# Designing an antibody Fv against a bacterial AHH domain-containing protein

Target sequence: MGIKSGSKAGIKSGTTTKPNQVHHYATNKSKTYTPQLEEIANRYGLDLDDAWNKDLLPHQGRHPNAYHEYVLDSMKQFDNIAQGDKDIFLKLFDNLKNNVKSNPDMLYKDYWK

Starting Fv, numbered sequentially along each chain: VH: EVHLVESGGALVKPGGSLKLSCAASGFTFSEYPMSWVRQTPDKRLEWVATINWNGGSTYYPDSVKGQFTISRDNAKNTLYLQMSSLKSEDTAMYYCSISKKGGLKYWGQGTSVTVSS VL: DVLMTQTPLSLPVSLGDQASISCKSSQSLDQFFGLTLLEWYLQKPGQSPKLLVYKVSNRASGVPDRFSGSGSGTDFTLKISRVEAEDLGTYYCFQVGINDRAFGGGTKLEIK

Computed backbone of the complex, before any changes:
Amino acid sequence: MGIKSGSKAGIKSGTTTKPNQVHHYATNKSKTYTPQLEEIANRYGLDLDDAWNKDLLPHQGRHPNAYHEYVLDSMKQFDNIAQGDKDIFLKLFDNLKNNVKSNPDMLYKDYWK
Amino acid sequence: EVHLVESGGALVKPGGSLKLSCAASGFTFSEYPMSWVRQTPDKRLEWVATINWNGGSTYYPDSVKGQFTISRDNAKNTLYLQMSSLKSEDTAMYYCSISKKGGLKYWGQGTSVTVSS
Amino acid sequence: DVLMTQTPLSLPVSLGDQASISCKSSQSLDQFFGLTLLEWYLQKPGQSPKLLVYKVSNRASGVPDRFSGSGSGTDFTLKISRVEAEDLGTYYCFQVGINDRAFGGGTKLEIK
């Protein structure tokens, strides 16, 4: 849909009305996904509430299951590659974070349709 | 200073079993994955096992899956490799190693396993 | 399974020469977002292997800048700009993939 909705510049700059909120890339608030994400993170001694998994981002609202499945599938691949090597796992996860930051529409349903 | 010392290598007959040890010091052992890599007499290197920081996940190539078992005792700073049903192809120098910053950064000096009639 | 082929098997040099060692994989080593886990190790006579390069081109701590790694996809190279006596030994590449980890067969760097 339109390049700009009225006076909002948040689509391009993030300096407008969307608040910066802490985003857990691997969700800590899902009965479905959080146990599976925690199981993988625990293999590396990582806690989903720690800084590696969080950034302040301009966003609001719940995120779609397709986004959470993208993160879970990605973390499964990272585990297969890293095989317990925390530095490799975190490097791969940083790439996921950069992908999300570069494509913030991934946090919303329309991206996945 | 990181220090890894393998032990337990021996001459063993085919079909036998052997347990290797790797004593670790100079770093927080319980924070890192550990691996075993072997070097056969023709000087080829093969990865044979990896274990995560707390021992909860283990990884093997198909060639040794079901034959080798990697384990660790974090209270003793010791890594183990249990080998069973040994074959002549398992003859090698066995090294333990730490994965750090994306590589097998530190290696021990190795322990020699010979499987021969 | 990914096969790693190193060439040459033996590389005779004079001290001060440039040396170049090739490692080719049977499948592309490109991974998530272009991350490629390709490493180089040196084993000097009587010693265990030592990490030289990780993630294709990153030198490990304490490795001189005369060593450089490069490549992508299936083709990777380790170059030594001026060979010194301490560089002699056998070089191995190593790939880390989703379901596979494999060393190349080795390249022996030795004096002519």
């Amino acid at each position: 849909m339109g390049i700009k909705s009225g006076s909002k510049a948040g689509i391009k700059s993030g300096t407008t009305t969307k608040p910066n909120q802490v985003h857990h890339y691997a969700t800590n608030k899902s009965k479905t996904y959080t146990p599976q994400l925690e199981e993988i993170a625990n293999r590396y001694g990582l806690d989903l509430d720690d800084a590696w998994n969080k950034d302040l981002l301009p966003h609001q609202g719940r995120h779609p299951n397709a986004y959470h499945e993208y993160v879970l599938d990605s973390m499964k691949q990272f585990d297969n590659i890293a095989q317990g090597d925390k530095d490799i796992f975190l490097k791969l996860f940083d790439n996921l974070k950069n992908n999300v930051k570069s494509n913030p529409d991934m946090l919303y349903k329309d991206y996945w349709k | 200073e990181v220090h890894l010392v393998e032990s337990g290598g021996a001459l063993v007959k085919p079909g036998g079993s052997l347990k290797l040890s790797c004593a670790a010091s100079g770093f927080t052992f319980s924070e890192y994955p550990m691996s075993w890599v072997r070097q056969t007499p023709d000087k080829r290197l093969e990865w044979v096992a990896t274990i995560n920081w707390n021992g909860g996940s283990t990884y093997y190539p198909d060639s040794v899956k079901g034959q080798f078992t990697i384990s660790r005792d974090n209270a003793k700073n010791t890594l183990y490799l249990q080998m069973s049903s040994l074959k002549s192809e398992d003859t090698a120098m066995y090294y333990c190693s730490i994965s750090k910053k994306g590589g097998l950064k530190y290696w021990g000096q190795g322990t020699s396993v010979t499987v021969s009639s | 399974d990914v096969l790693m082929t190193q060439t040459p098997l033996s590389l005779p040099v004079s001290l001060g020469d440039q040396a170049s060692i090739s490692c080719k994989s049977s499948q592309s080593l490109d991974q998530f977002f272009g991350l490629t886990l390709l490493e180089w190790y040196l084993q000097k006579p009587g010693q265990s292997p030592k990490l030289l390069v990780y993630k294709v081109s990153n030198r490990a701590s304490g490795v001189p800048d005369r060593f450089s790694g490069s490549g992508s996809g299936t083709d990777f190279t380790l170059k030594i700009s001026r060979v010194e006596a301490e560089d002699l030994g056998t070089y191995y590449c190593f790939q880390v993939g989703i379901n596979d980890r494999a060393f190349g067969g080795g390249t022996k760097l030795e004096i002519k």

All structures and binding outcomes here are computed predictions, not measurements.

## CDR-H1, CDR-H3 and CDR-L3

Problem 1. Relative to the starting baseline, is heavy P33A + K101N predicted to bind tighter or looser?

Solution. Tighter, and it becomes the baseline. In CDR-H1, P33 rests against target G84 and D85, which the smaller alanine only grazes. In CDR-H3, K101 hardly reaches target D87, whereas N101 hydrogen-bonds to it through the backbone. Light F32 and F33 also gain packing. The loops may settle better, but neither substitution is tested alone.

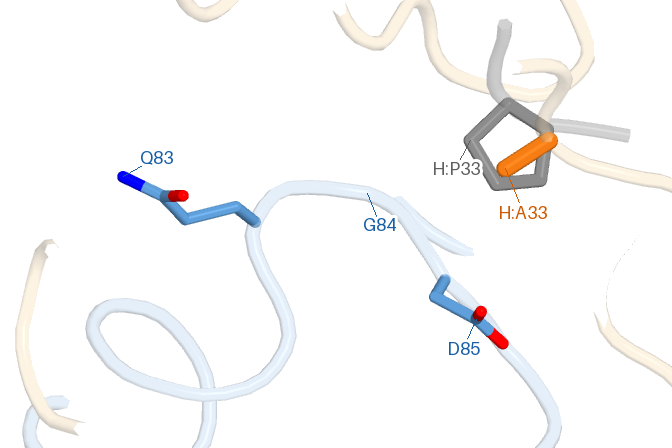
Heavy P33A near target Q83, G84 and D85, with the old side chain gray, the new one orange and the target's residues blue. In every panel, a dashed line is a polar contact in that particular model; some don't hold up in repeat predictions, and the text doesn't count them.

Problem 2. Does light G97Q + R101I give the target a stronger predicted partner than the baseline?

Solution. No, a weaker one, so the baseline stays. The variant has no reliable pose. In CDR-L3, G97 only brushes the target, but R101 hydrogen-bonds to target Q83 and the backbone of I81 and A82. Isoleucine cannot supply those bonds, a plausible cause of the decline.

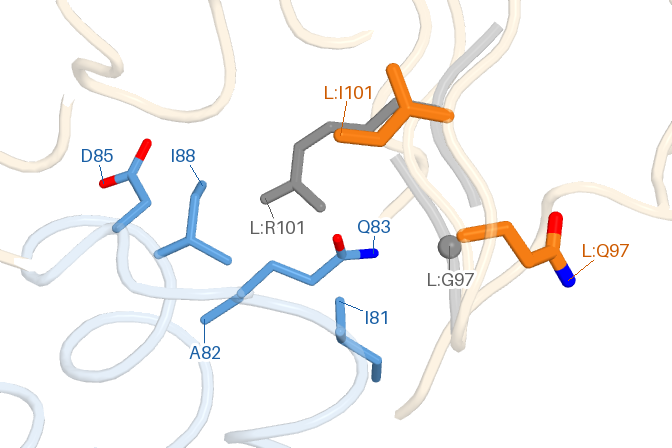
Light G97Q + R101I near target I81, A82, Q83, D85 and I88.

Problem 3. Does heavy K100L + N101R sacrifice predicted binding strength?

Solution. Yes, strength is sacrificed, and the baseline stands. Position 100 makes only glancing contact with either residue. R101 loses the backbone bond to target D87 and finds no steady partner, suggesting that a positive charge near aspartates is not enough.

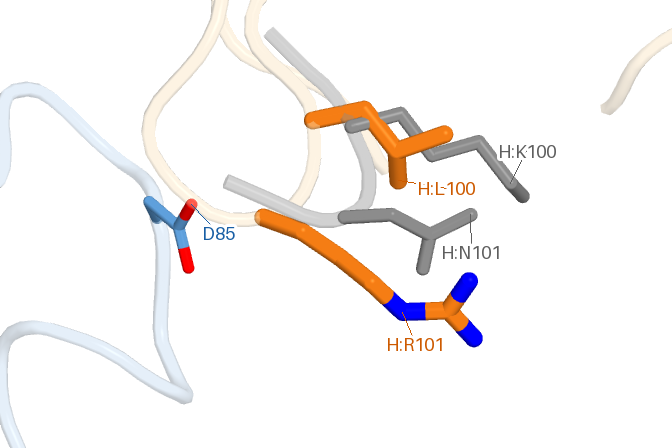
Heavy K100L + N101R near target D85, with the old binder laid onto the new pose.

## CDR-H2 and the loops around target I81 to D87

Problem 4. Does heavy W53Y + K100E reduce predicted affinity?

Solution. No, affinity seems to increase, giving a new baseline. In CDR-H2, W53 hydrogen-bonds to the backbone of target N42 and R43. Tyrosine keeps the N42 bond and lies against R43, Y44 and G45. E100 brings a like charge near target D87, while heavy G102 gains a backbone bond to target D85 and heavy S99 loses its bond there. These mixed changes do not clearly explain the gain.

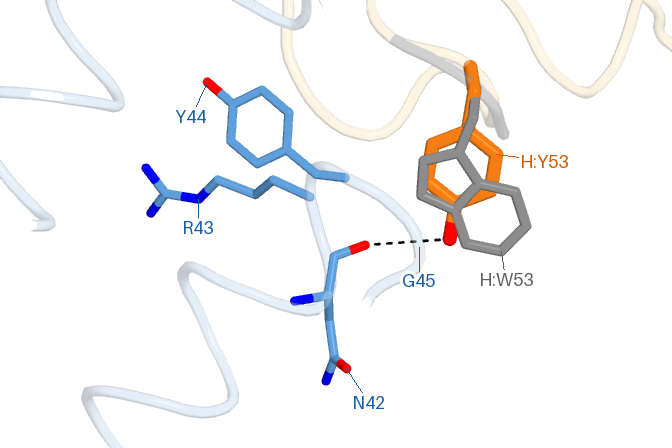
Heavy W53Y beside target N42, R43, Y44 and G45.

Problem 5. Is light V96I + I98V predicted to hurt binding?

Solution. No, binding is essentially unchanged, and the baseline is kept. V96 only skims target I81, whereas I96 packs against I81 and I88. Position 98 touches I81 either way. This hydrophobic patch appears to tolerate moving a methyl group between the two positions.

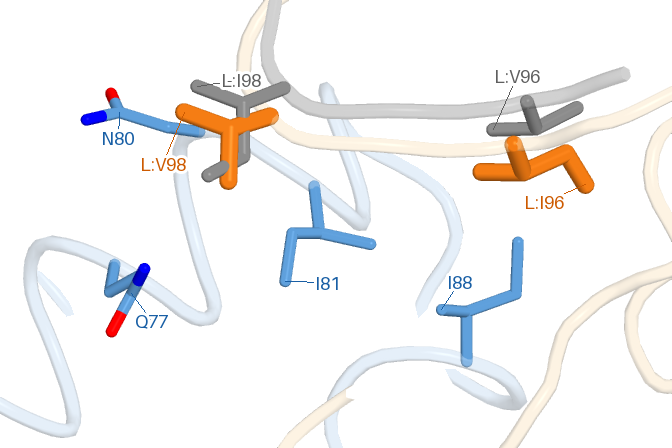
Light V96I + I98V near target Q77, N80, I81 and I88.

Problem 6. Relative to the baseline, is heavy A33L + E100Y modelled as a tighter or looser binder?

Solution. Much looser, so it is dropped. A33 sits against target G84 and E100 near D87, but the variant cannot be placed with confidence. Leucine may crowd the target backbone at G84, although the bulky tyrosine could also be responsible.

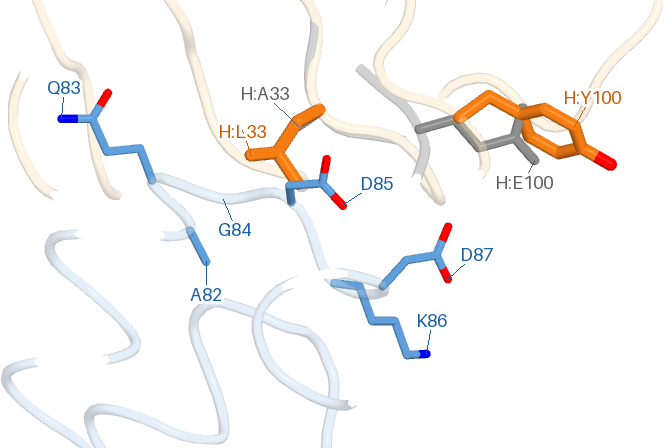
Heavy A33L + E100Y near target A82 through D87, with the variant laid onto the earlier pose.

Problem 7. Should we expect heavy Y59M + light V96E to make a stronger partner?

Solution. No, a far weaker one, with no dependable pose. The baseline remains. Heavy Y59 hydrogen-bonds to target D79 and packs against Q83, and methionine lacks its hydroxyl and ring. Light E96 would put a charge beside hydrophobic target I81. Either change could be costly.

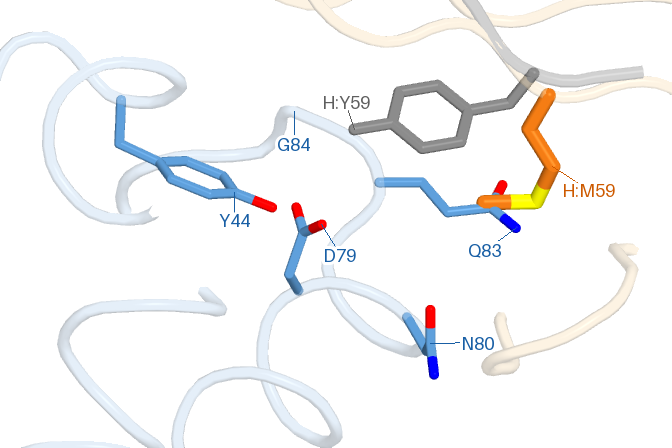
Heavy Y59M near target Y44, D79, N80, Q83 and G84, with the variant laid onto the earlier pose.

Problem 8. Does heavy S99K + light I98V sacrifice computed binding strength?

Solution. No, strength improves greatly, and this becomes the baseline. Heavy S99 scarcely meets target D85, whereas the longer lysine packs against Q83. Light V98 keeps target I81 and adds Q77, while light R101 gains a bond to the target N80 backbone. Since I98V was part of a neutral pair in trial 5, lysine may be the main contributor, but no trial isolates it.

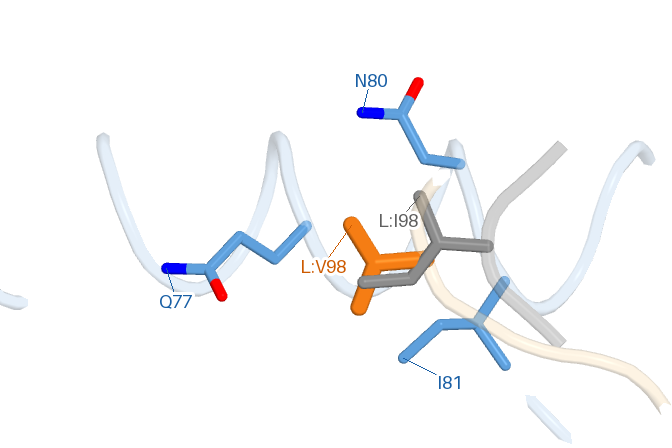
Light I98V near target Q77, N80 and I81.

## CDR-H2, CDR-L1 and the center of the interface

Problem 9. Does heavy Y53W + light L35Y reduce modelled affinity?

Solution. Yes, affinity seems to fall sharply, and the baseline holds. Heavy W53 regains its bond to the target R43 backbone. In CDR-L1, L35 packs against target I88, K91 and L92, but tyrosine loses I88. Heavy Y59, K99 and N101 also lose packing. Earlier baselines accommodate W53, so the larger light-chain residue is the likelier culprit.

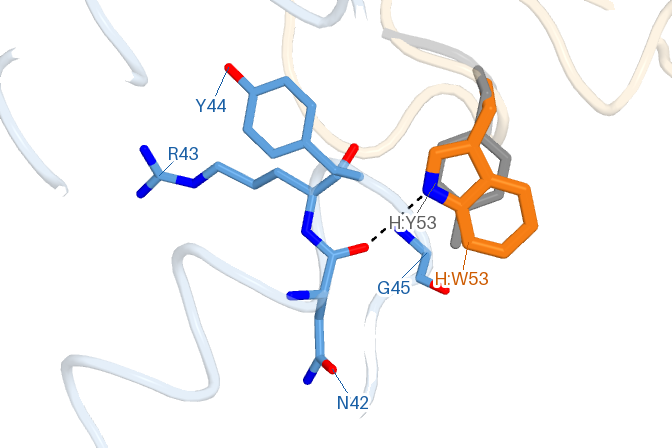
Heavy Y53W beside target N42, R43, Y44 and G45.

Problem 10. Is heavy S57L + N101L expected to hurt binding?

Solution. Yes, badly, so the baseline is retained. L57 touches target R43 as serine does. L101 spreads across target D87, I88 and K91 but loses the backbone bond that N101 now makes to D85. Heavy Y59 loses its bond to target D79, and light K55 comes near the like-charged target K91. The added hydrophobic contact apparently fails to compensate.

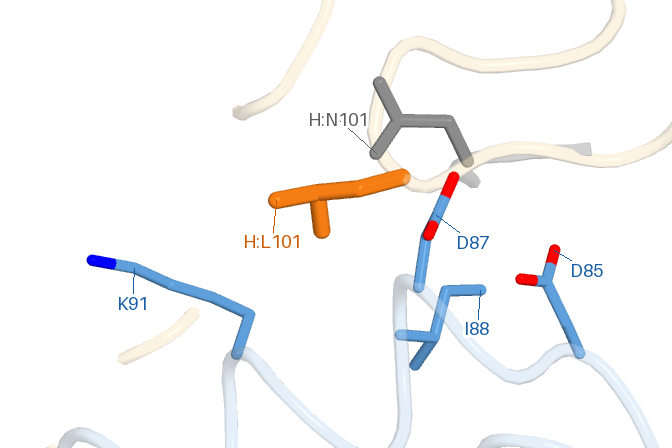
Heavy N101L near target D85, D87, I88 and K91.

Problem 11. Relative to the baseline, is heavy S57H + light L29S predicted to bind tighter or looser?

Solution. Tighter, and both substitutions are carried forward. Heavy H57 keeps serine's packing against target R43 and adds a hydrogen bond to it. Light position 29 has no consistent target contact before or after, though light F32 gains target I81. The new bond is an attractive explanation, but L29S may help by reshaping CDR-L1.

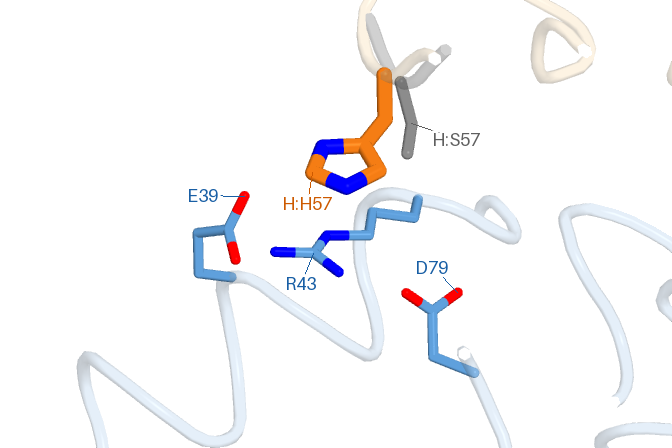
Heavy S57H near target E39, R43 and D79.

Problem 12. Does heavy H57Q + Y59N give the target a stronger modelled partner?

Solution. No, a much weaker one, leaving the baseline in place. Q57 trades the hydrogen bond to target R43 for one to D79. The shorter N59 keeps target Q83 but loses tyrosine's bond and packing with D79. Heavy K99 and light F32 and V96 also lose contacts, so bonding D79 from elsewhere seems no substitute for the two rings.

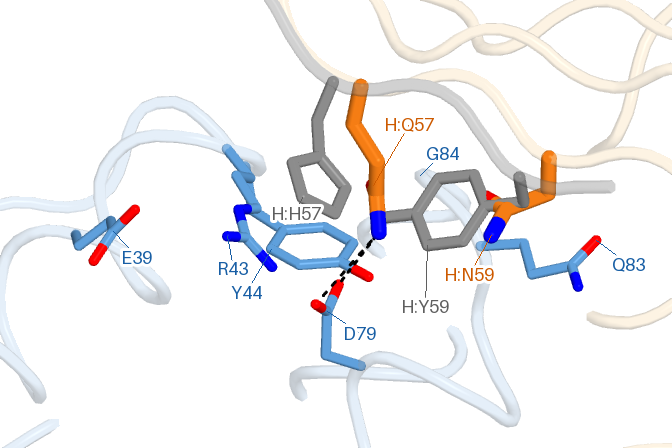
Heavy H57Q + Y59N near target E39, R43, Y44, D79, Q83 and G84.

Problem 13. Does heavy N52Y + light R101Y sacrifice predicted binding strength?

Solution. Yes, a great deal, and the pair is discarded. Heavy Y52 gives up asparagine's bond to the target R43 backbone but packs widely and bonds to D79 and the G84 backbone. Light Y101 still touches target Q83 but loses arginine's bonds to it and to the N80 and I81 backbone. Heavy W47 and T50 lose Q83 too. Together with trial 2, this suggests that the arginine matters.

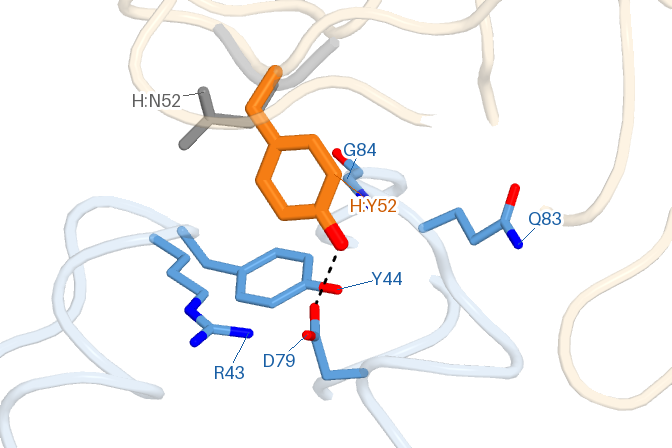
Heavy N52Y near target R43, Y44, D79, Q83 and G84.

Problem 14. Does light F32Y + G34A reduce computed affinity?

Solution. No, affinity seems steady, and the baseline is unchanged. F32 packs against target Q77, F78 and I81, while tyrosine only brushes Q77, I81 and L92. Position 34 grazes target N95 either way. The contacts do not explain why the reduced packing costs so little.

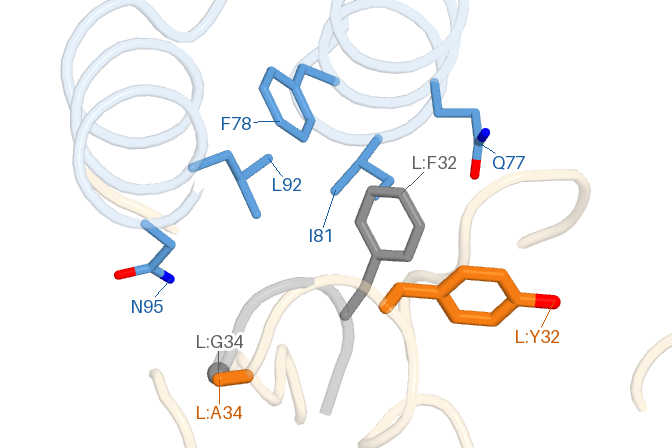
Light F32Y + G34A near target Q77, F78, I81, L92 and N95.

## The whole interface

The best design comes from trial 11 and is predicted to bind far better than the start, with a confidently modelled interface. It carries heavy P33A + W53Y + S57H + S99K + K100E + K101N and light L29S + I98V.

Its sequence: VH: EVHLVESGGALVKPGGSLKLSCAASGFTFSEYAMSWVRQTPDKRLEWVATINYNGGHTYYPDSVKGQFTISRDNAKNTLYLQMSSLKSEDTAMYYCSIKENGGLKYWGQGTSVTVSS VL: DVLMTQTPLSLPVSLGDQASISCKSSQSSDQFFGLTLLEWYLQKPGQSPKLLVYKVSNRASGVPDRFSGSGSGTDFTLKISRVEAEDLGTYYCFQVGVNDRAFGGGTKLEIK

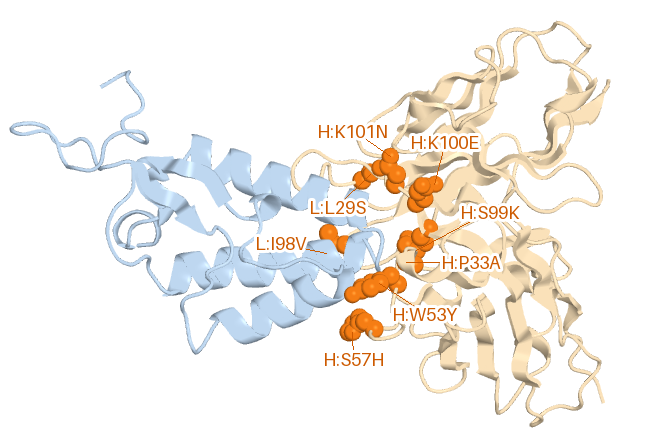
The final complex, with the target pale blue, the binder pale orange and side chains that differ from the start as orange spheres.

Although every trial pairs two substitutions, the predictions favor a consistent arrangement. Target Q83 is surrounded by heavy W47, T50, Y59 and K99 and by light R101, whose arginine also bonds to the target backbone. Heavy Y59 supplies a ring and hydroxyl for target D79. Around target R43, the favored set is a small polar heavy N52, an aromatic Y53 and a hydrogen-bonding H57. Heavy A33 stays small against target G84, while heavy N101 and G102 offer backbone bonds to target D85.

On the target's helical face, the predictions favor hydrophobic light-chain residues: V96 and V98 against target I81, L35 and L37 against I88, and F33 against Y70, F78 and L96. They disfavor variants that replace light R101 or heavy Y59 or N101, put a charge at light 96, or add bulk at heavy 33, heavy 52 or light 35.